# Mutating a minibinder against a CBS domain-containing protein

The target is a CBS domain-containing protein from Oceanospirillales, possibly just one domain of it.

Target sequence: MMLIQEIMSEHLIPLSEEMSLPQAVDHLMASNMLGLPVVDSNKRVIGFLSEHDCIPYLLGDSYHCDSHVLVKNMMQPDPLTVSPASTVLELAQIMATNKPKIYPVVKQGILVGVVKRGQVMAALNQQLKHCRVA

Starting minibinder: MSILEKMLAIFEAELEFLENGGDYKKLVPPDDDVVTPKNILEWLIKKLKFLIKLYKRQIKKQKKKQKKNQ

All structures here, and all verdicts on whether a mutation strengthens, weakens or maintains binding, are computed rather than measured.

## L4F/L54P/Y55F

Is predicted binding enhanced in the L4F/L54P/Y55F mutant? No, it is greatly diminished, so the starting design remains the running best.

In the binder's first helix, Phe4 loses leucine's contact with target Tyr63. In the second, Pro54 touches target Gly60 instead of Tyr57 and Val69, and Phe55 lacks the hydroxyl that hydrogen-bonds to the backbone of target Pro56 and Gly60. Proline may also distort the helix.

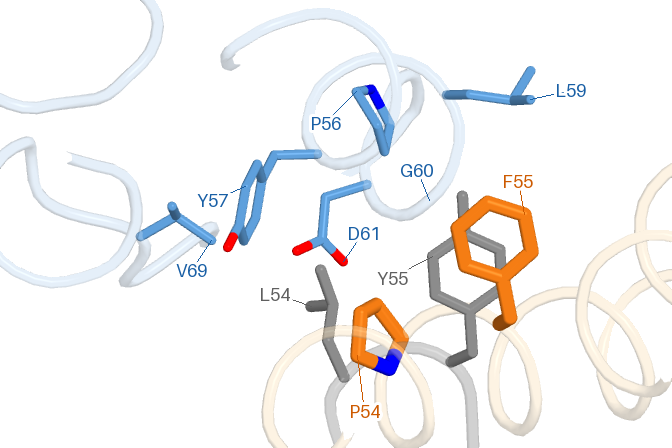
Y55F and L54P near target Pro56, Tyr57, Gly60 and Val69, with old side chains gray, new ones orange and target residues blue. Throughout, dashed lines are the polar contacts of just the one model drawn; the text goes by what most predictions agree on, which may be fewer bonds.

## F11I/V34K/K61R

Is F11I/V34K/K61R worth synthesizing for tighter binding? No, it is predicted to bind far worse.

The mutant cannot be placed reliably, so only the old contacts offer clues. Binder loop residue Val34 nestles against target Leu34, Phe48, Ser50 and Ile102, a mostly nonpolar patch that probably suits lysine poorly. Binder Phe11 only grazes target Pro56, while binder Lys61 forms a salt bridge with target Asp66.

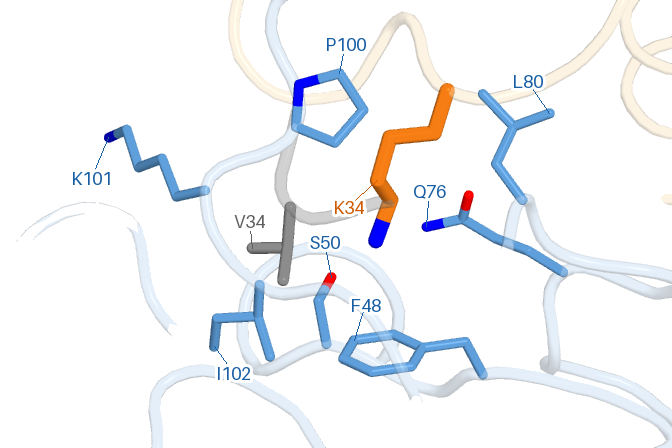
V34K laid onto the earlier pose, near target Phe48, Ser50 and Ile102.

## L4F

Does L4F alone improve or worsen binding? It worsens predicted binding.

Binder Leu4 rests against target Tyr63, whereas phenylalanine lies against Gly60. Binder Gln58 also trades a hydrogen bond with target His64 for one with Gly60, suggesting that the bulkier ring shifts how both helices sit. The penalty is smaller than for L4F/L54P/Y55F, so at least one of those other mutations probably adds harm.

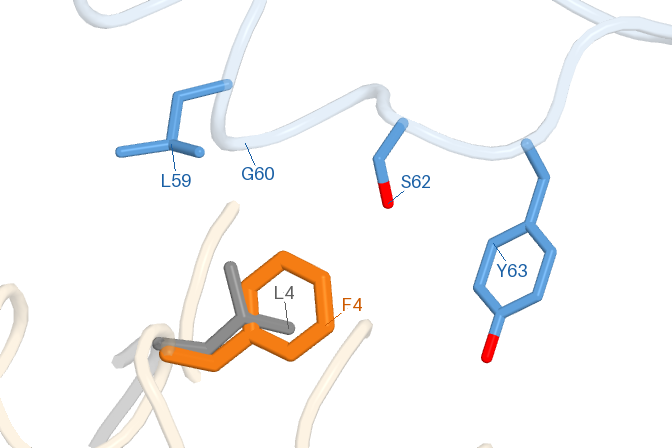
L4F beside target Leu59, Gly60 and Tyr63.

## F11I/L51Y/Q62Y

Does F11I/L51Y/Q62Y help or hurt? It hurts predicted binding badly.

No dependable pose emerges. In the running best, Leu51 of the second helix fits against target Pro56 and Tyr57, where a larger, more polar tyrosine may lack room. Binder Phe11 and Gln62 hardly reach the target, though Phe11 could matter to the binder's own fold.

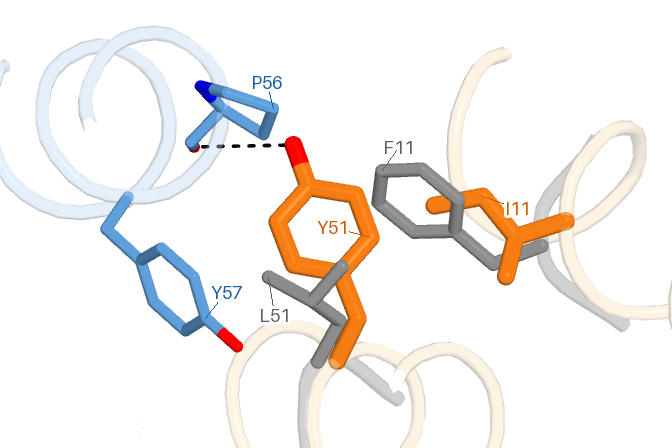
L51Y and F11I with target Pro56 and Tyr57.

## F11G/D33L/Q58F

How does F11G/D33L/Q58F rate: helpful, harmful or neutral? Very harmful, by prediction.

The binding geometry is again uncertain. Of the original binder residues, only Gln58 has a firm contact, with target His64; Asp33 merely skims the target loop from Lys99 to Lys101. Glycine at binder position 11 may destabilize the first helix, but its effect cannot be separated from the others.

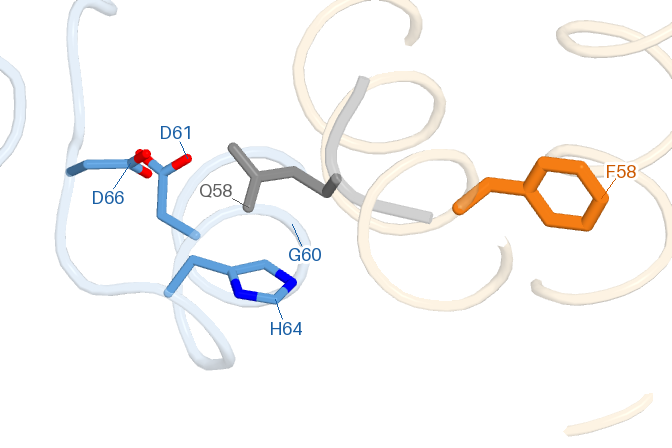
Q58F laid onto the earlier pose, near target Gly60, Asp61 and His64.

## V35A/K49R/Q58R

Tighter or looser binding after V35A/K49R/Q58R? Looser, as modelled.

Shortening binder Val35 to alanine keeps its contact with target Phe48 but gives up Pro79. Binder Arg58 retains the contacts with target His64 and adds a salt bridge to Asp61, while binder position 49 has no lasting contact either way. The new charge pair apparently fails to offset the costs.

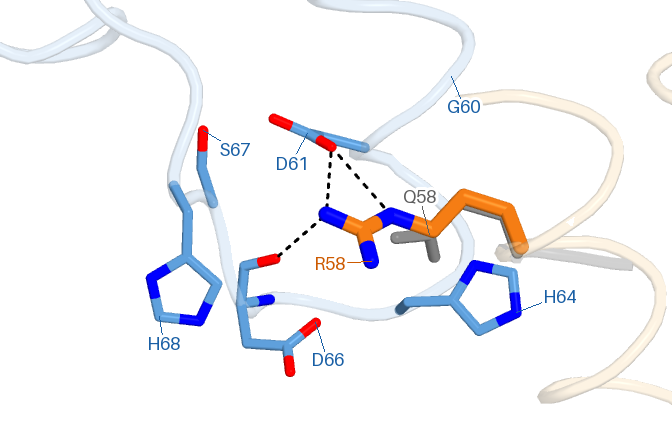
Q58R among target Asp61, His64 and Asp66.

## L4R/P37Y/K65L

Does L4R/P37Y/K65L enhance binding? No, predicted binding is diminished.

Binder Arg4 exchanges packing against target Tyr63 for a hydrogen bond to the Leu59 backbone. At the start of the binder's second helix, Pro37 touches target Gln76 and Pro77, but tyrosine keeps only Gln76. Binder position 65 is peripheral before and after, so the lost packing is the likelier cause.

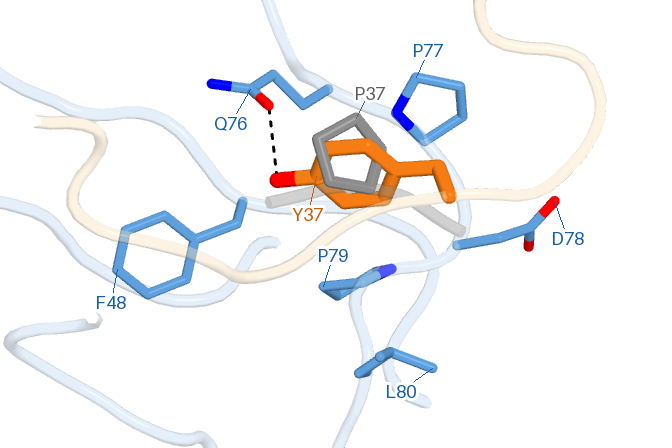
P37Y beside target Gln76 and Pro77.

## Y55A/Q58S/K61Y

Would Y55A/Q58S/K61Y be worth making for a tighter grip? No, it is expected to bind much worse.

Binder Ala55 loses tyrosine's packing and its hydrogen bonds to the target backbone. Binder Ser58 hydrogen-bonds to target Gly60 and His64 but no longer packs against the histidine. Binder Tyr61 still touches that histidine, yet has no charge to pair with target Asp66.

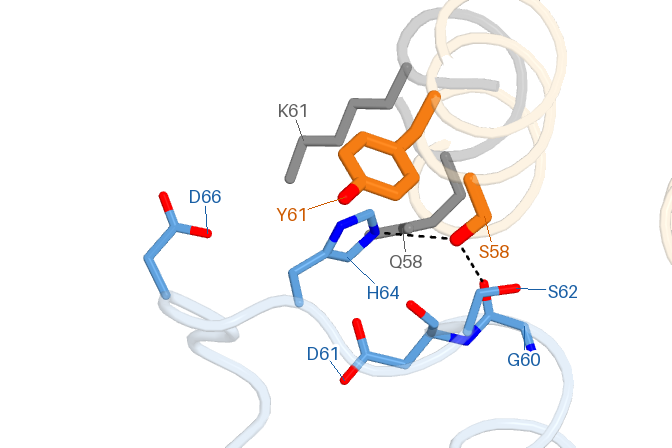
Q58S and K61Y near target Gly60, His64 and Asp66.

## D33R/V34F/T36Q

Is binding improved or worsened by D33R/V34F/T36Q? Improved, in the prediction, and this mutant becomes the running best.

All three mutations lie in the binder's loop. Arg33 gains a backbone hydrogen bond with target Lys101. Phe34 keeps valine's backbone bonds and packs against target Lys101 in place of Phe48. Gln36 retains the backbone bond to target Leu80 and adds packing against Leu80 and Pro100. Larger side chains seem to cover this surface more fully, though no single mutation can take the credit.

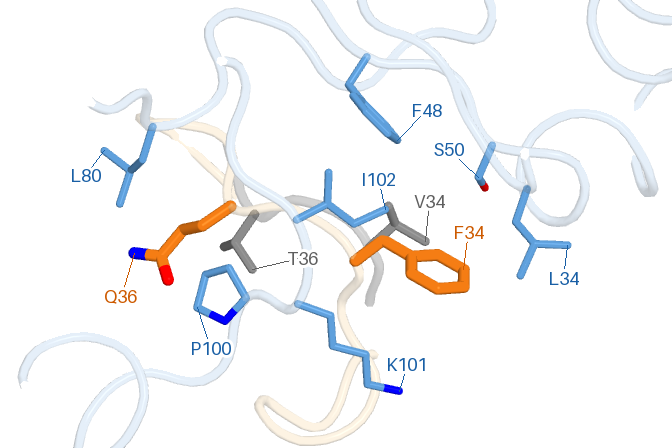
V34F and T36Q with target Phe48, Leu80, Pro100, Lys101 and Ile102.

## L4E/K38Y/K61N

Does L4E/K38Y/K61N help or hurt? It hurts computed binding severely.

Binder Glu4 leaves target Tyr63. Binder Tyr38 keeps its backbone bond to target Asp78 but loses the packing there, and binder Asn61 gives up both target His64 and the Asp66 salt bridge. Removing positive charges near these aspartates plausibly adds to the cost of lost packing.

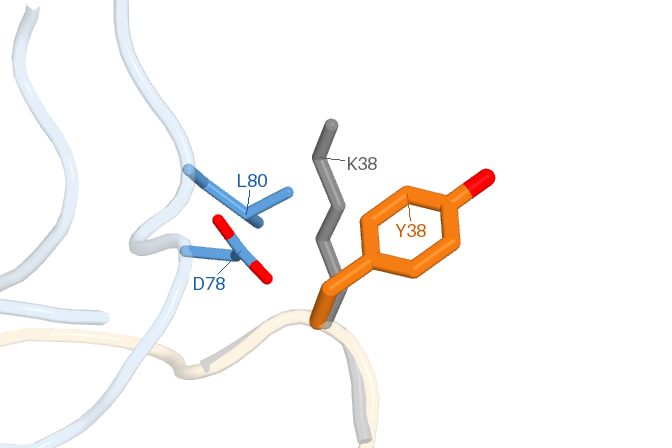
K38Y beside target Asp78 and Leu80.

## Q58K

Would you rate Q58K helpful, harmful or neutral? Harmful to predicted binding.

Binder Gln58 lies against target His64. Lysine abandons that contact, touches target Gly60 and forms salt bridges with Asp61 and Asp66. Those gains do not explain a decline, but exposed charge pairs often barely repay the cost of shedding water. That would also fit the earlier mutant containing Q58R.

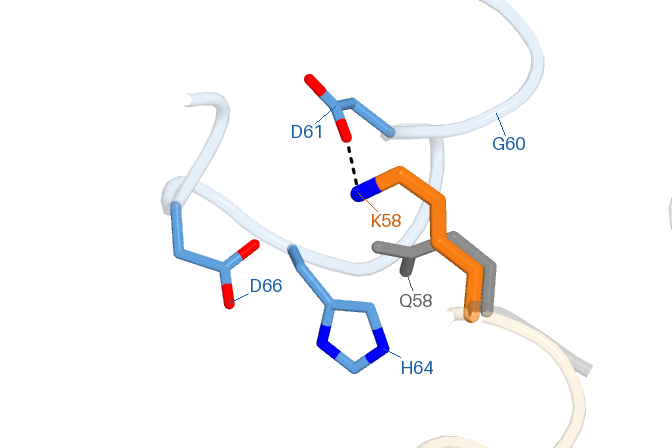
Q58K among target Gly60, Asp61, His64 and Asp66.

## P37Y/L51E/L54A

Is binding tighter or looser with P37Y/L51E/L54A? Far looser, by prediction.

The mutant has no trustworthy pose. Binder Leu51 and Leu54 both lean on target Tyr57 in the running best, so charging one and truncating the other probably dismantles a hydrophobic patch. Replacing binder Pro37 may also disturb packing against target Gln76 and Pro77.

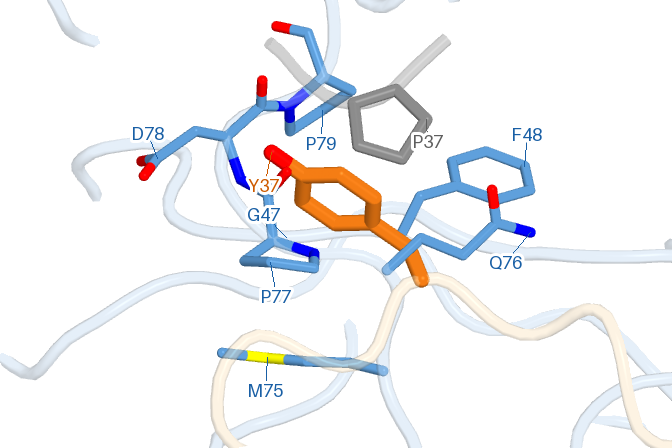
P37Y laid onto the earlier pose, near target Gln76 and Pro77.

## V35M

Is binding enhanced by V35M? Yes, predicted binding is enhanced, and Met35 joins the running best.

Binder Val35 touches target Phe48, Gln76, Pro79 and Ile102. Methionine instead lies along Gln76 and Pro77, and the backbones of binder residues 32, 34 and 35 gain hydrogen bonds to target Gln76. Backbone bonds to target Lys101 disappear. The longer, flexible side chain seems to let the loop settle into a different arrangement.

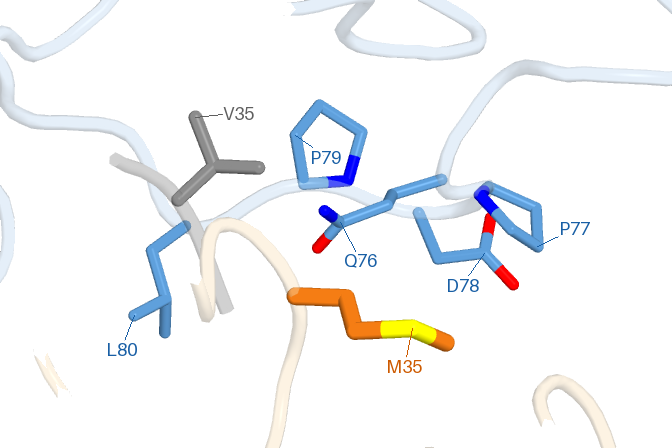
V35M near target Gln76 and Pro77, with the old binder laid onto the new pose.

## P30E/N39S/L54F

If the goal is tighter binding, is P30E/N39S/L54F worth synthesizing? Yes, it is predicted to bind better, and all three mutations carry forward.

In the binder's loop, Glu30 keeps proline's contact with target Asn98 and adds a salt bridge to Lys99. Binder Ser39 hydrogen-bonds to target Asp78, which asparagine only brushes. Binder Leu54 by now sits loosely over target Tyr57, Gly60, Asp61 and Val69, and the larger phenylalanine packs against them all. Any of these gains could contribute.

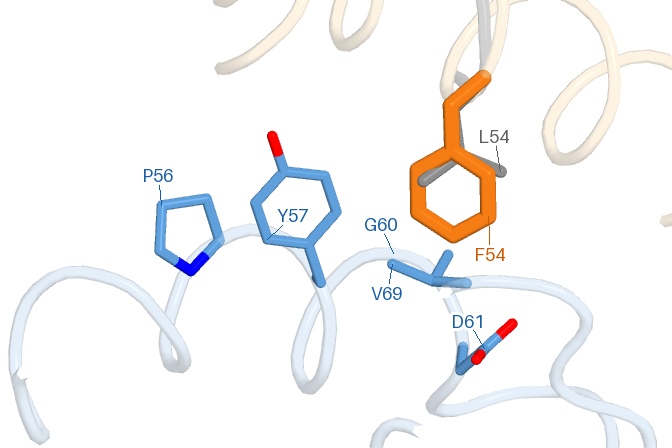
L54F with target Tyr57, Gly60, Asp61 and Val69.

## W43S/Y55T/Q58L

Does W43S/Y55T/Q58L improve or worsen binding? It sharply worsens modelled binding.

In the binder's second helix, Trp43 spans target Met75, Gln76 and Pro77 and hydrogen-bonds to the Met75 backbone; serine reaches only Pro77. Binder Thr55 loses tyrosine's hold on target Pro56 and Gly60. Binder Leu58 keeps its packing but cannot make glutamine's side-chain hydrogen bonds. Losing the large aromatics probably matters most.

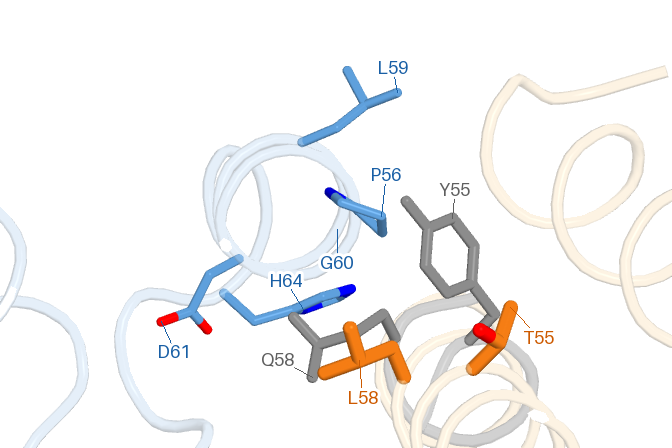
Q58L and Y55T near target Pro56, Gly60 and His64.

## D31H/M35Y/F54M

Does D31H/M35Y/F54M help or hurt? It is predicted to hurt a great deal.

Binder His31 touches target Lys101 instead of Asn98 and Lys99, and removes a negative charge near those lysines. Binder Tyr35 loses target Pro77, and binder Met54 loses target Asp61. Hydrogen bonds from binder Ser39 and Gln58 also vanish, suggesting a poorer fit across the interface.

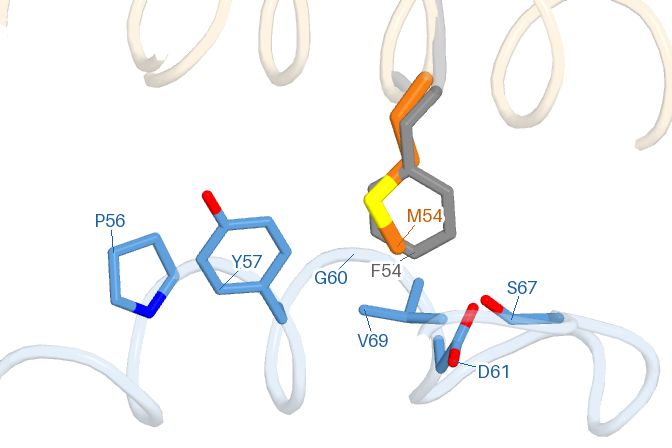
F54M with target Tyr57, Gly60, Asp61 and Val69.

## F11Y/R33P/Y55E

Is F11Y/R33P/Y55E helpful, harmful or neutral? Strongly harmful, as computed.

Its placement on the target is unresolved. Binder Glu55 would bring a negative charge toward the backbone carbonyls of target Pro56 and Gly60, where tyrosine acts as a hydrogen-bond donor. Binder Phe11 and Arg33 have only glancing contacts, though replacing them could alter the fold or loop shape.

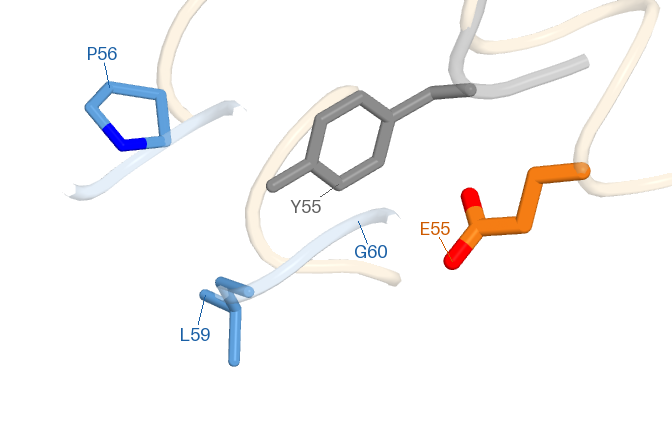
Y55E laid onto the earlier pose, near target Pro56, Leu59 and Gly60.

## L4G/E30T/K65R

Tighter or looser after L4G/E30T/K65R? Predicted binding is looser, so the running best stands.

Binder Gly4 has no side chain to offer target Tyr63, and binder Thr30 forfeits the salt bridge to target Lys99. Binder position 65 stays marginal. Binder Asp32 gains hydrogen bonds to target Ser50 and His52 but comes close to Asp53, which may repel it.

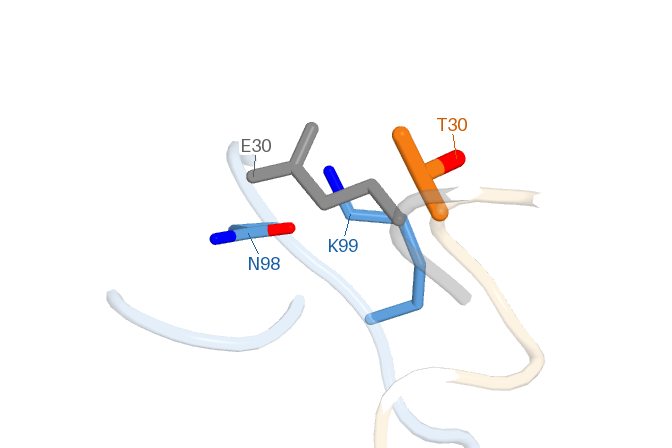
E30T beside target Asn98 and Lys99.

## The design with P30E/D33R/V34F/V35M/T36Q/N39S/L54F

The best design overall is predicted to bind far better than the start, and its interface is modelled with confidence.

Final sequence: MSILEKMLAIFEAELEFLENGGDYKKLVPEDDRFMQPKSILEWLIKKLKFLIKFYKRQIKKQKKKQKKNQ

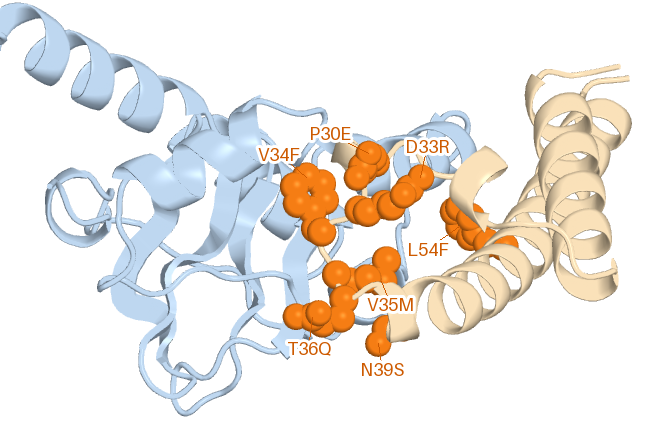
The whole final complex, with the target pale blue, the binder pale orange and side chains that differ from the start as orange spheres.

## What this target wants from a binder

Along the binder's helices, the predictions favor nonpolar side chains: Ile3 and Met7 against target Leu59, Leu4 against target Tyr63, and Phe50, Leu51 and Phe54 around target Tyr57. At binder positions 43 and 55, they favor tryptophan and tyrosine, which both pack and donate hydrogen bonds to the target backbone. Neutral, polar glutamine suits position 58.

In and near the binder's loop, they favor acidic Glu30 and Asp31 beside target Lys99, aromatic Phe34 against target Phe48, flexible Met35 along target Gln76 and Pro77, and polar Gln36 and Ser39 at target Asp78. The backbones of binder residues 34 and 36 end up paired with target Leu80 and Asp78, respectively.

The predictions disfavor L4F and Q58K individually, the latter despite its new salt bridges. Evidence from combined mutations is less certain, but argues against replacing binder Leu51 or Tyr55, shrinking Trp43, or placing lysine at 34 or proline at 54. It also favors keeping binder Phe11: although that residue hardly meets the target, every mutant that changes it lacks a reliable pose.